# Fitting a minibinder to a bacterial ABM domain

How can one small protein cover a helix, a proline-rich loop and an exposed strand edge at once? This site on a bacterial ABM domain-containing protein mixes greasy side chains, acidic groups and backbone hydrogen-bonding partners, and any polar group a binder buries needs compensation for the water it loses.

Target: MILRLWRTRIVLARESEYQRFANERSLPMFRSQSGFLGLYFSGSGEERVVVTVWTSGSAAEALEVSPTYLSTVAAIQEQGFLRPPQSVEVLEIQGTTFPT

Starting minibinder: RLNLKEFLGKEAKEVLKKVKKGVKEKAKELEKYPGGPFDYVYVKLKNGNSLLVKIKKDGDKITVTFYALLGPESVEIERYSLEEFLSQ

Predicted structure:
């Protein structure tokens, strides 16, 4: 399994707009992707981290070129609440556990 | 396959001038960071299509990748090193 971490900063005064975009646009986009397993929207202060989980490296790579992803990237750029730069880390999940 | 000037049509000169300026500014900012960070320049065209330009620092090199957004479809149309693009 693959952990993908997308990092950005936001204009903090517009945090509600970011959260709405994440829930209403980004989440449906991620749910539409083959090999998508789940996500966390997270952050502190101006920092935001979207953690996504994928079945494989190939699934995470396919996201990067998918039309719905690139369309979502264009849409969030148009909002103007992101403070560049962005970054992506892709990591192999070597273990997991959740409370029952 | 799809050519950048064909995609941009009559707007090509104006759009590429704007993109070149944006790319220079964003690339300069990315130089302040270790490898991995990226940014975008986004341009809506009059015909309803859009151009999305990814500027990424990959190691000590910056690449510039052009994506054509054609309604529900997207296509990578060109990729440059920063130096190649700015020499245009």
């Amino acid at each position: 399994m693959i952990l993908r971490l997308w990092r950005t900063r936001i204009v903090l005064a517009r945090e509600s707009e970011y959260q709405r975009f994440a829930n209403e646009r980004s989440l449906p986009m991620f749910r539409s992707q083959s090999g998508f397993l789940g996500l966390y929207f997270s952050g502190s202060g101006e920092e935001r981290v979207v953690v996504t989980v994928w079945t494989s490296g190939s699934a995470a790579e396919a996201l990067e070129v998918s039309p719905t992803y690139l369309s979502t990237v264009a849409a969030i750029q148009e909002q103007g609440f992101l403070r560049p730069p962005q970054s992506v880390e892709v990591l192999e999940i070597q273990g997991t556990t959740f409370p029952t | 396959r799809l050519n950048l000037k064909e995609f941009l049509g009559k707007e090509a000169k104006e759009v590429l001038k704007k993109v070149k300026k944006g790319v220079k500014e964003k690339a300069k900012e990315l130089e302040k960071y270790p490898g991995g960070p990226f940014d975008y320049v986004y341009v809506k065209l009059k015909n309803g299509n859009s151009l999305l330009v990814k500027i990424k620092k990959d190691g000590d090199k910056i690449t510039v990748t052009f994506y054509a957004l054609l309604g529900p479809e997207s296509v990578e149309i060109e990729r440059y090193s920063l130096e190649e693009f700015l020499s245009q």

Structures and outcomes here all come from computer prediction, with no laboratory measurement behind them. Each candidate is compared with the working design, the best so far. Replaced residues belong to the binder, and the partners they touch belong to the target.

## The binder's first strand and its neighbors

Is a candidate with tyrosine 40 to glutamine and lysine 44 to tyrosine worth making, if the goal is stronger predicted binding? Tyr40 rests on Val73 and Gln77, while Lys44 forms a salt bridge with Glu78. No, it is predicted to bind far worse, and no reliable pose emerges. Losing an aromatic surface and a charge pair together may be responsible.

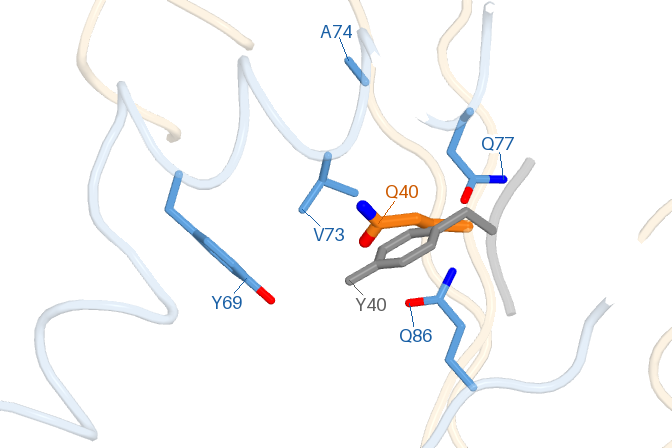
Tyrosine 40 to glutamine, overlaid on the earlier pose near Val73 and Gln77, with the old side chain gray, the new one orange and target residues blue. The close-ups each come from a single predicted structure, whose polar contacts are dashed; the description keeps to bonds found in a majority of the models.

Would aspartate 39 to valine with lysine 44 to alanine be expected to bind less well? Asp39 touches Pro84, and Lys44 pairs with Glu78. Yes, far less well in the prediction, with the placement uncertain. Alanine cannot make the salt bridge, though valine may share the blame.

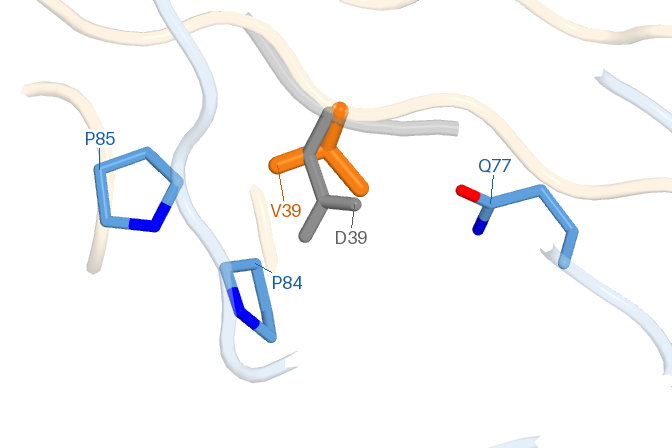
Aspartate 39 to valine, overlaid on the earlier pose near Pro84 and Pro85.

Does the modelled binder hold tighter with leucine 30 to phenylalanine, phenylalanine 38 to leucine, tyrosine 67 to arginine and glutamate 73 to proline? Leu30 touches Pro85, Tyr67 meets Leu70, and Glu73 grazes Pro67. Phe38 lies along Gln86, Ser87 and Val88, hydrogen bonding to Gln86 backbone to backbone. Seemingly not; the predicted grip loosens greatly, leaving no dependable pose. Two aromatic contacts are replaced, and proline may distort its strand.

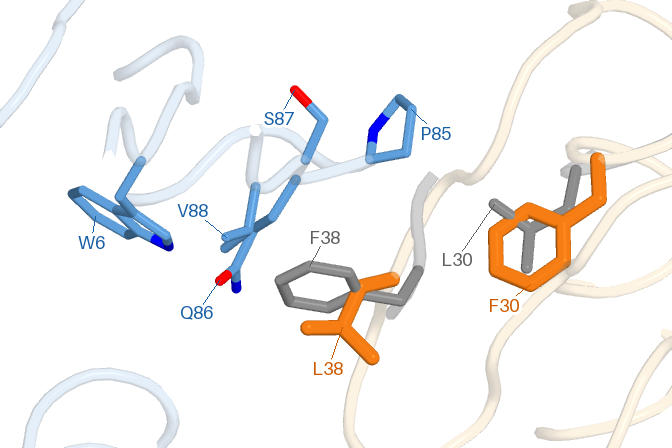
Phenylalanine 38 to leucine and leucine 30 to phenylalanine, overlaid on the earlier pose along Pro85 to Val88.

Would phenylalanine 38 to lysine with lysine 44 to alanine be a step backward? These residues hold the target's strand and Glu78, respectively. Yes, predicted binding worsens greatly, and no convincing arrangement appears. Both ends of the binder's first strand probably lose their hold.

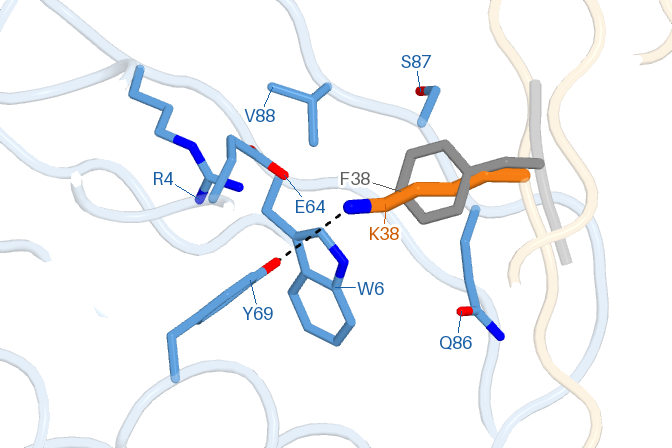
Phenylalanine 38 to lysine near Trp6, Gln86 and Val88.

Is predicted affinity gained or lost with aspartate 39 to tyrosine and glutamate 73 to lysine? Asp39 meets Pro84, while Glu73 brushes Pro67. Much is lost, by prediction. The binder shifts, and neither new residue finds a lasting partner. Binder Tyr40 reaches Val88 and binder Lys56 pairs with Glu61, but Pro85 loses its cover, which may explain the decline.

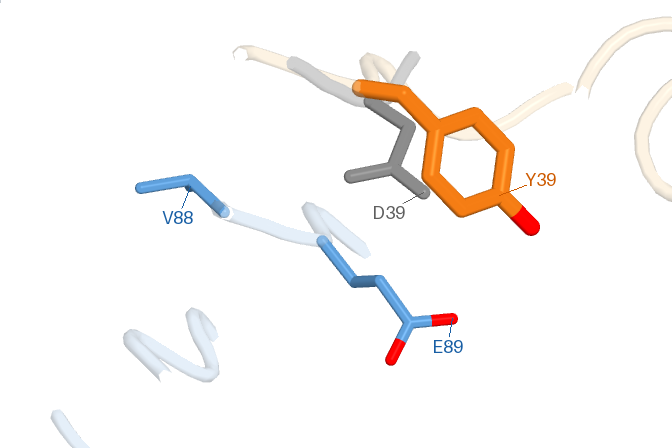
Aspartate 39 to tyrosine, with the old binder overlaid on the new pose near Val88 and Glu89.

## Across the target's helix and strand

Is tyrosine 33 to phenylalanine with leucine 52 to phenylalanine worth making? Tyr33, in a loop, sits on Pro85; Leu52, in the second strand, touches Val73. No, it is expected to bind far worse. Yet Phe33 keeps Pro85, and Phe52 reaches Leu70, Val73 and Ala74. These contacts do not explain the loss, though the larger ring at 52 might crowd the helix.

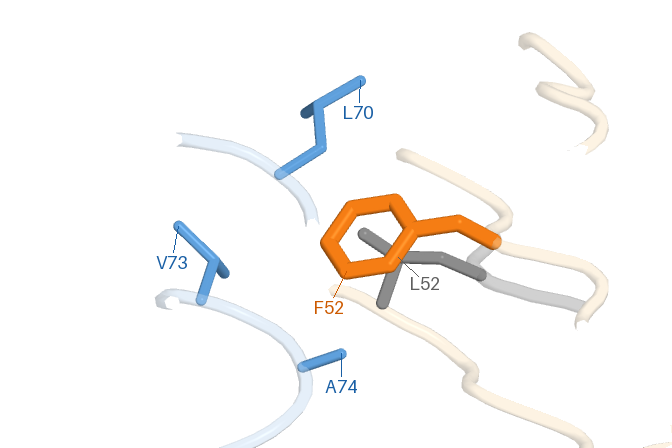
Leucine 52 to phenylalanine beside Leu70, Val73 and Ala74.

Would phenylalanine 38 to serine with serine 74 to tryptophan be expected to bind less well? Phe38 covers the target's strand, and Ser74, in the binder's fourth strand, touches Pro67 and Leu70. Yes, predicted binding is far weaker, with no trustworthy pose. Serine offers little packing surface, while tryptophan may be too bulky for its site.

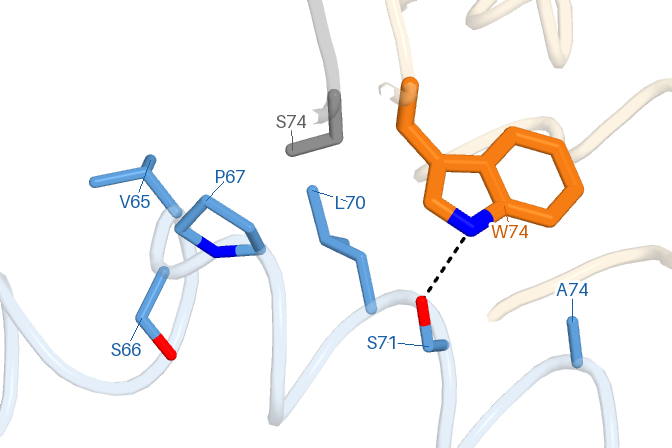
Serine 74 to tryptophan near Pro67 and Leu70.

Does the computed grip tighten with lysine 44 to tyrosine, proline 72 to leucine, glutamate 73 to aspartate and serine 74 to lysine? Lys44 pairs with Glu78, Pro72 and Glu73 skim Pro67, and Ser74 meets Pro67 and Leu70. Seemingly not; the modelled grip is far looser and the pose unresolved. The missing salt bridge and a remodelled turn are both plausible causes.

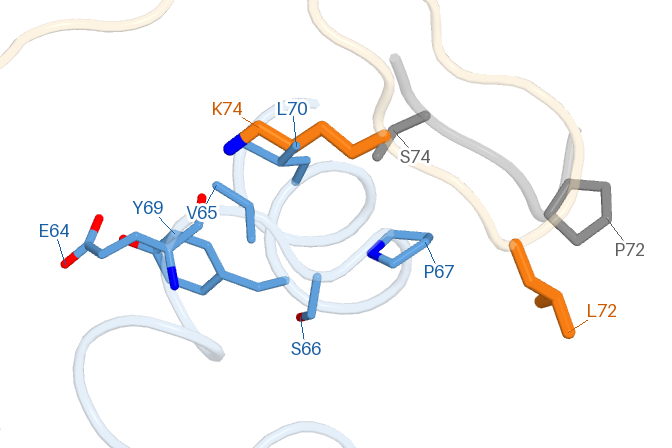
Serine 74 to lysine and proline 72 to leucine, overlaid on the earlier pose near Pro67 and Leu70.

Would phenylalanine 38 to tyrosine with tyrosine 40 to glutamate be a step backward? The old rings cover the target's strand and the Val73–Gln77 patch, respectively. Yes, a large one in the prediction, and the binder has no settled position. Burying a hydroxyl or a carboxylate against nonpolar surface could be costly.

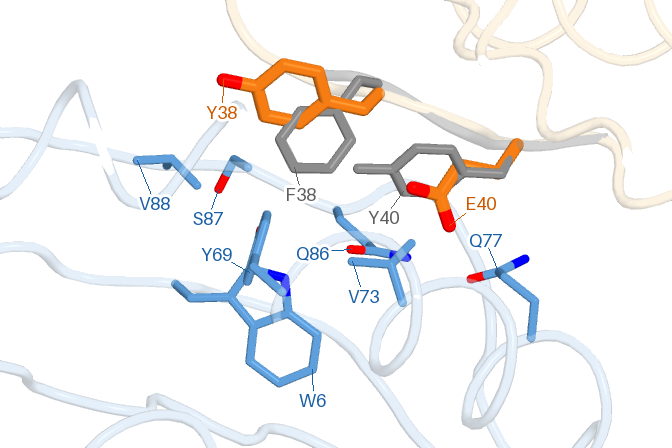
Phenylalanine 38 to tyrosine and tyrosine 40 to glutamate, overlaid on the earlier pose near Val73, Gln77 and Val88.

## The proline loop and the rim

Do proline 37 to valine and lysine 54 to isoleucine gain or lose computed affinity? Pro37 rests on Pro85, and Lys54, in the second strand, just reaches Glu64. They lose predicted affinity. Val37 still meets Pro85, while Ile54 only grazes Leu70, so removing a positive charge near Glu64 is a possible cause.

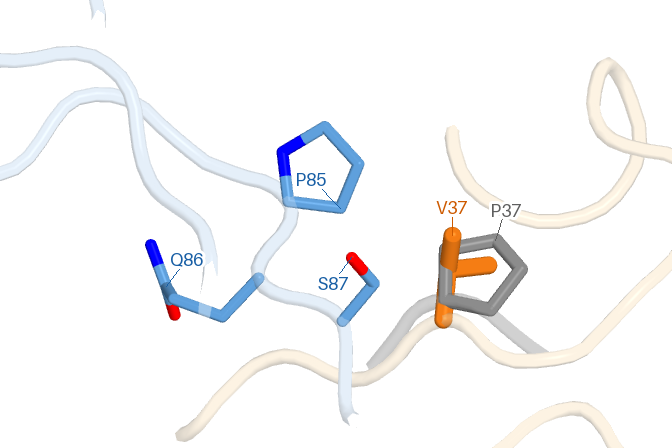
Proline 37 to valine beside Pro85, Gln86 and Ser87.

Is glycine 36 to aspartate with serine 87 to asparagine worth making? Neither binder residue, one in a loop and one in the third helix, steadily touches the target. Yes, likely worth it: predicted binding improves, and this becomes the working design. The new residues make no steady contact either. Elsewhere, binder Val75 gains Leu70 and binder Ile77 gains Val65, while binder Leu30 leaves Pro85 and binder Ser74 leaves Pro67. The benefit seems indirect and cannot be assigned to either replacement.

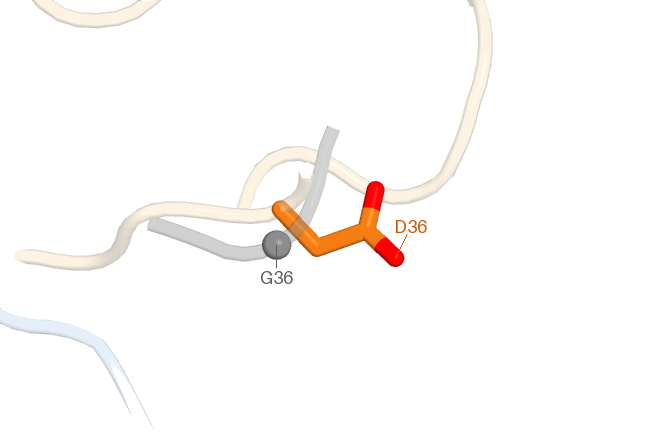
Glycine 36 to aspartate, with no target residue close enough to draw.

Would tyrosine 33 to phenylalanine, proline 37 to arginine, phenylalanine 38 to leucine and lysine 54 to leucine be expected to bind less well? Tyr33 and Pro37 touch Pro85, Phe38 lines the target's strand, and Lys54 now forms a salt bridge with Glu64. Yes, less well by prediction. Phe33 and Arg37 retain Pro85. Leu38 keeps the backbone bond and contact with Gln86 but loses Ser87 and Val88, and Leu54 has no steady partner. Shorter reach and the lost charge pair may both matter.

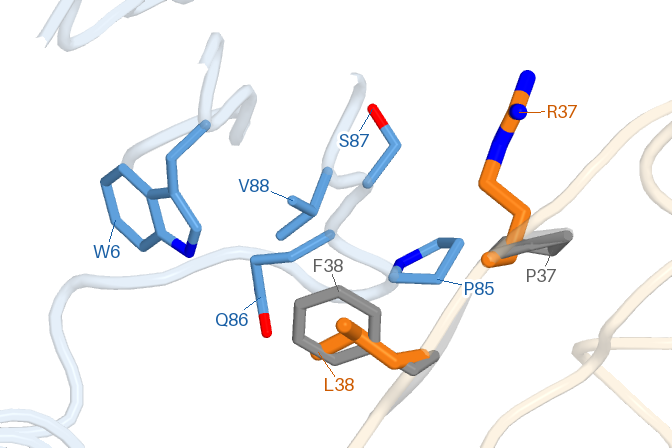
Phenylalanine 38 to leucine and proline 37 to arginine along Pro85 to Val88.

Does the modelled binder hold tighter with tyrosine 33 to isoleucine, phenylalanine 38 to lysine, lysine 44 to serine and glutamate 73 to aspartate? In order, the old residues touch Pro85, the target's strand, Glu78 and, faintly, Pro67. Seemingly not; the predicted grip weakens greatly, with no credible pose. Changing three substantial contacts together probably removes too much support.

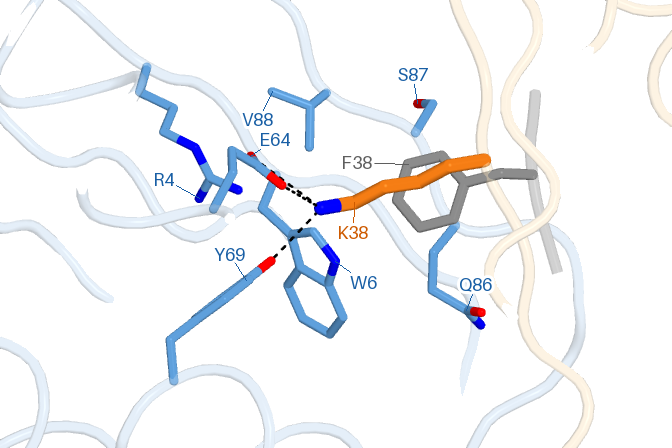
Phenylalanine 38 to lysine beside Trp6, Tyr69 and Val88.

Would aspartate 39 to glutamate with lysine 44 to glutamate be a step backward? Asp39 touches Pro84, and Lys44 pairs with Glu78. Yes, predicted binding worsens. Glu39 keeps Pro84, but Glu44 puts a negative charge beside Glu78, likely turning attraction into repulsion.

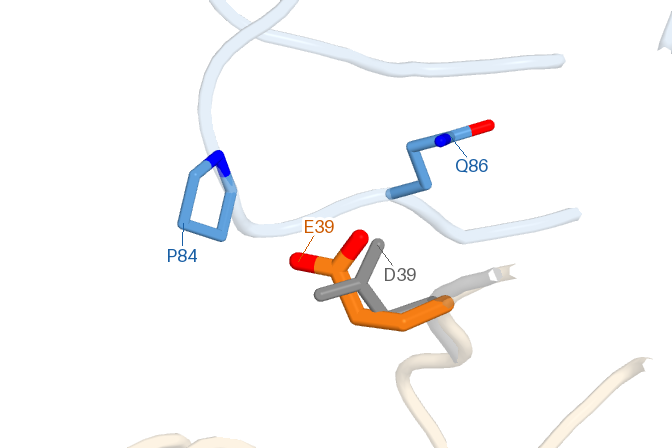
Aspartate 39 to glutamate near Pro84 and Gln86.

Is predicted affinity gained or lost with tyrosine 33 to glutamine and phenylalanine 38 to aspartate? The old rings cover Pro85 and the strand after it. The computed loss is large. The binder shifts, Gln33 merely skims target residues 85 to 87, and Asp38 lands near Glu64 without the backbone bond. Lost packing and like-charge repulsion probably combine.

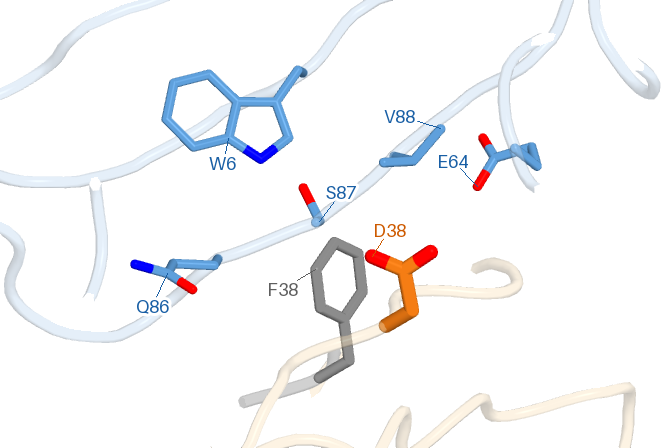
Phenylalanine 38 to aspartate near Glu64, Gln86 and Val88.

## The helical face

Is leucine 52 to tyrosine with glutamate 73 to tyrosine worth making? Leu52 touches Val73, and Glu73 brushes Pro67. No, it is predicted to bind far worse. Tyr52 hydrogen bonds to the backbone of Leu70 and Ser71 and touches Ala74, while Tyr73 finds no steady partner. The pose shifts, separating binder Tyr40 from Gln77 and binder Pro37 from Pro85. As with phenylalanine, a ring at 52 may be too large.

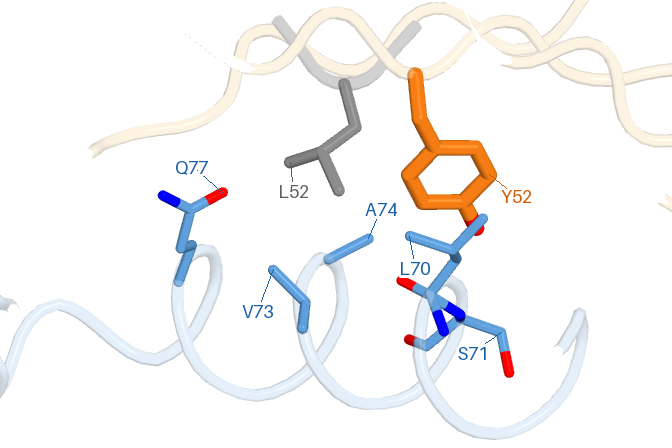
Leucine 52 to tyrosine beside Leu70, Ser71 and Ala74.

Would proline 37 to valine, tyrosine 42 to histidine, tyrosine 67 to tryptophan and glutamate 73 to lysine be expected to bind less well? Pro37 meets Pro85, Tyr42 lies on Ala74, Gln77 and Glu78, Tyr67 touches Leu70, and Glu73 grazes Pro67. No, it is predicted to bind better, and all four replacements enter the working design. Val37 keeps Pro85, and Lys73 still only grazes Pro67. His42 touches Ala74 and hydrogen bonds to Glu78, while Trp67 spans Val65 and Leu70. A polar partner for the acid and a broader ring on greasy surface plausibly help, though neither is tested alone. Val37 and Lys73 each appeared in a losing candidate, so a group's outcome need not describe each member.

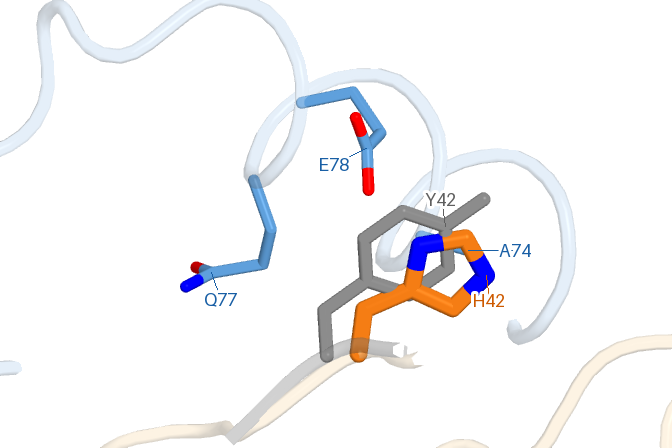
Tyrosine 42 to histidine beside Ala74, Gln77 and Glu78.

## What this target wants

This candidate is the overall best, predicted to bind far better than the start, with a confidently modelled interface. It carries Asp36, Val37, His42, Trp67, Lys73 and Asn87.

Final design: RLNLKEFLGKEAKEVLKKVKKGVKEKAKELEKYPGDVFDYVHVKLKNGNSLLVKIKKDGDKITVTFWALLGPKSVEIERYSLEEFLNQ

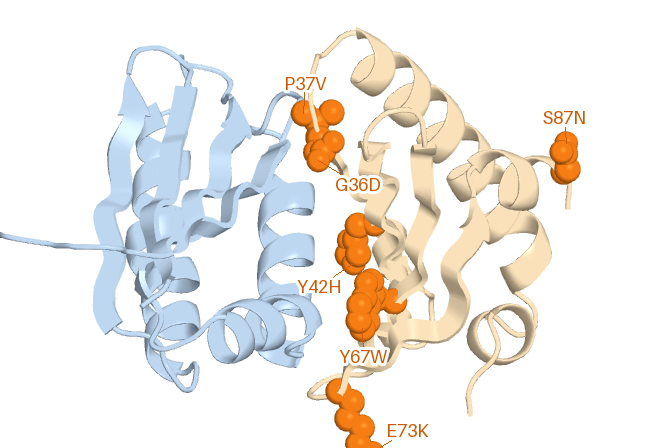
The final complex, with the target pale blue, the binder pale orange and side chains that differ from the start as orange spheres.

Along the target's loop and strand, the predictions favor binder Phe38, bonded through its backbone to Gln86 and reaching Val88, with binder Tyr33 and Val37 covering Pro85. Against the helix, they favor Tyr40 on Val73 and Gln77, a medium-sized aliphatic residue at 52, and a broad aromatic at 67 over Val65 and Leu70. The target's Glu78 appears to want a hydrogen-bonding partner at binder position 42 and lysine at 44, while lysine at 54 suits Glu64.

The predictions disfavor acids at binder positions 38, 40 and 44, rings at 52, bulky residues at 74, and giving up Phe38 or Lys44. Because every replacement comes with others, these preferences remain inferences, best supported where the same pattern recurs.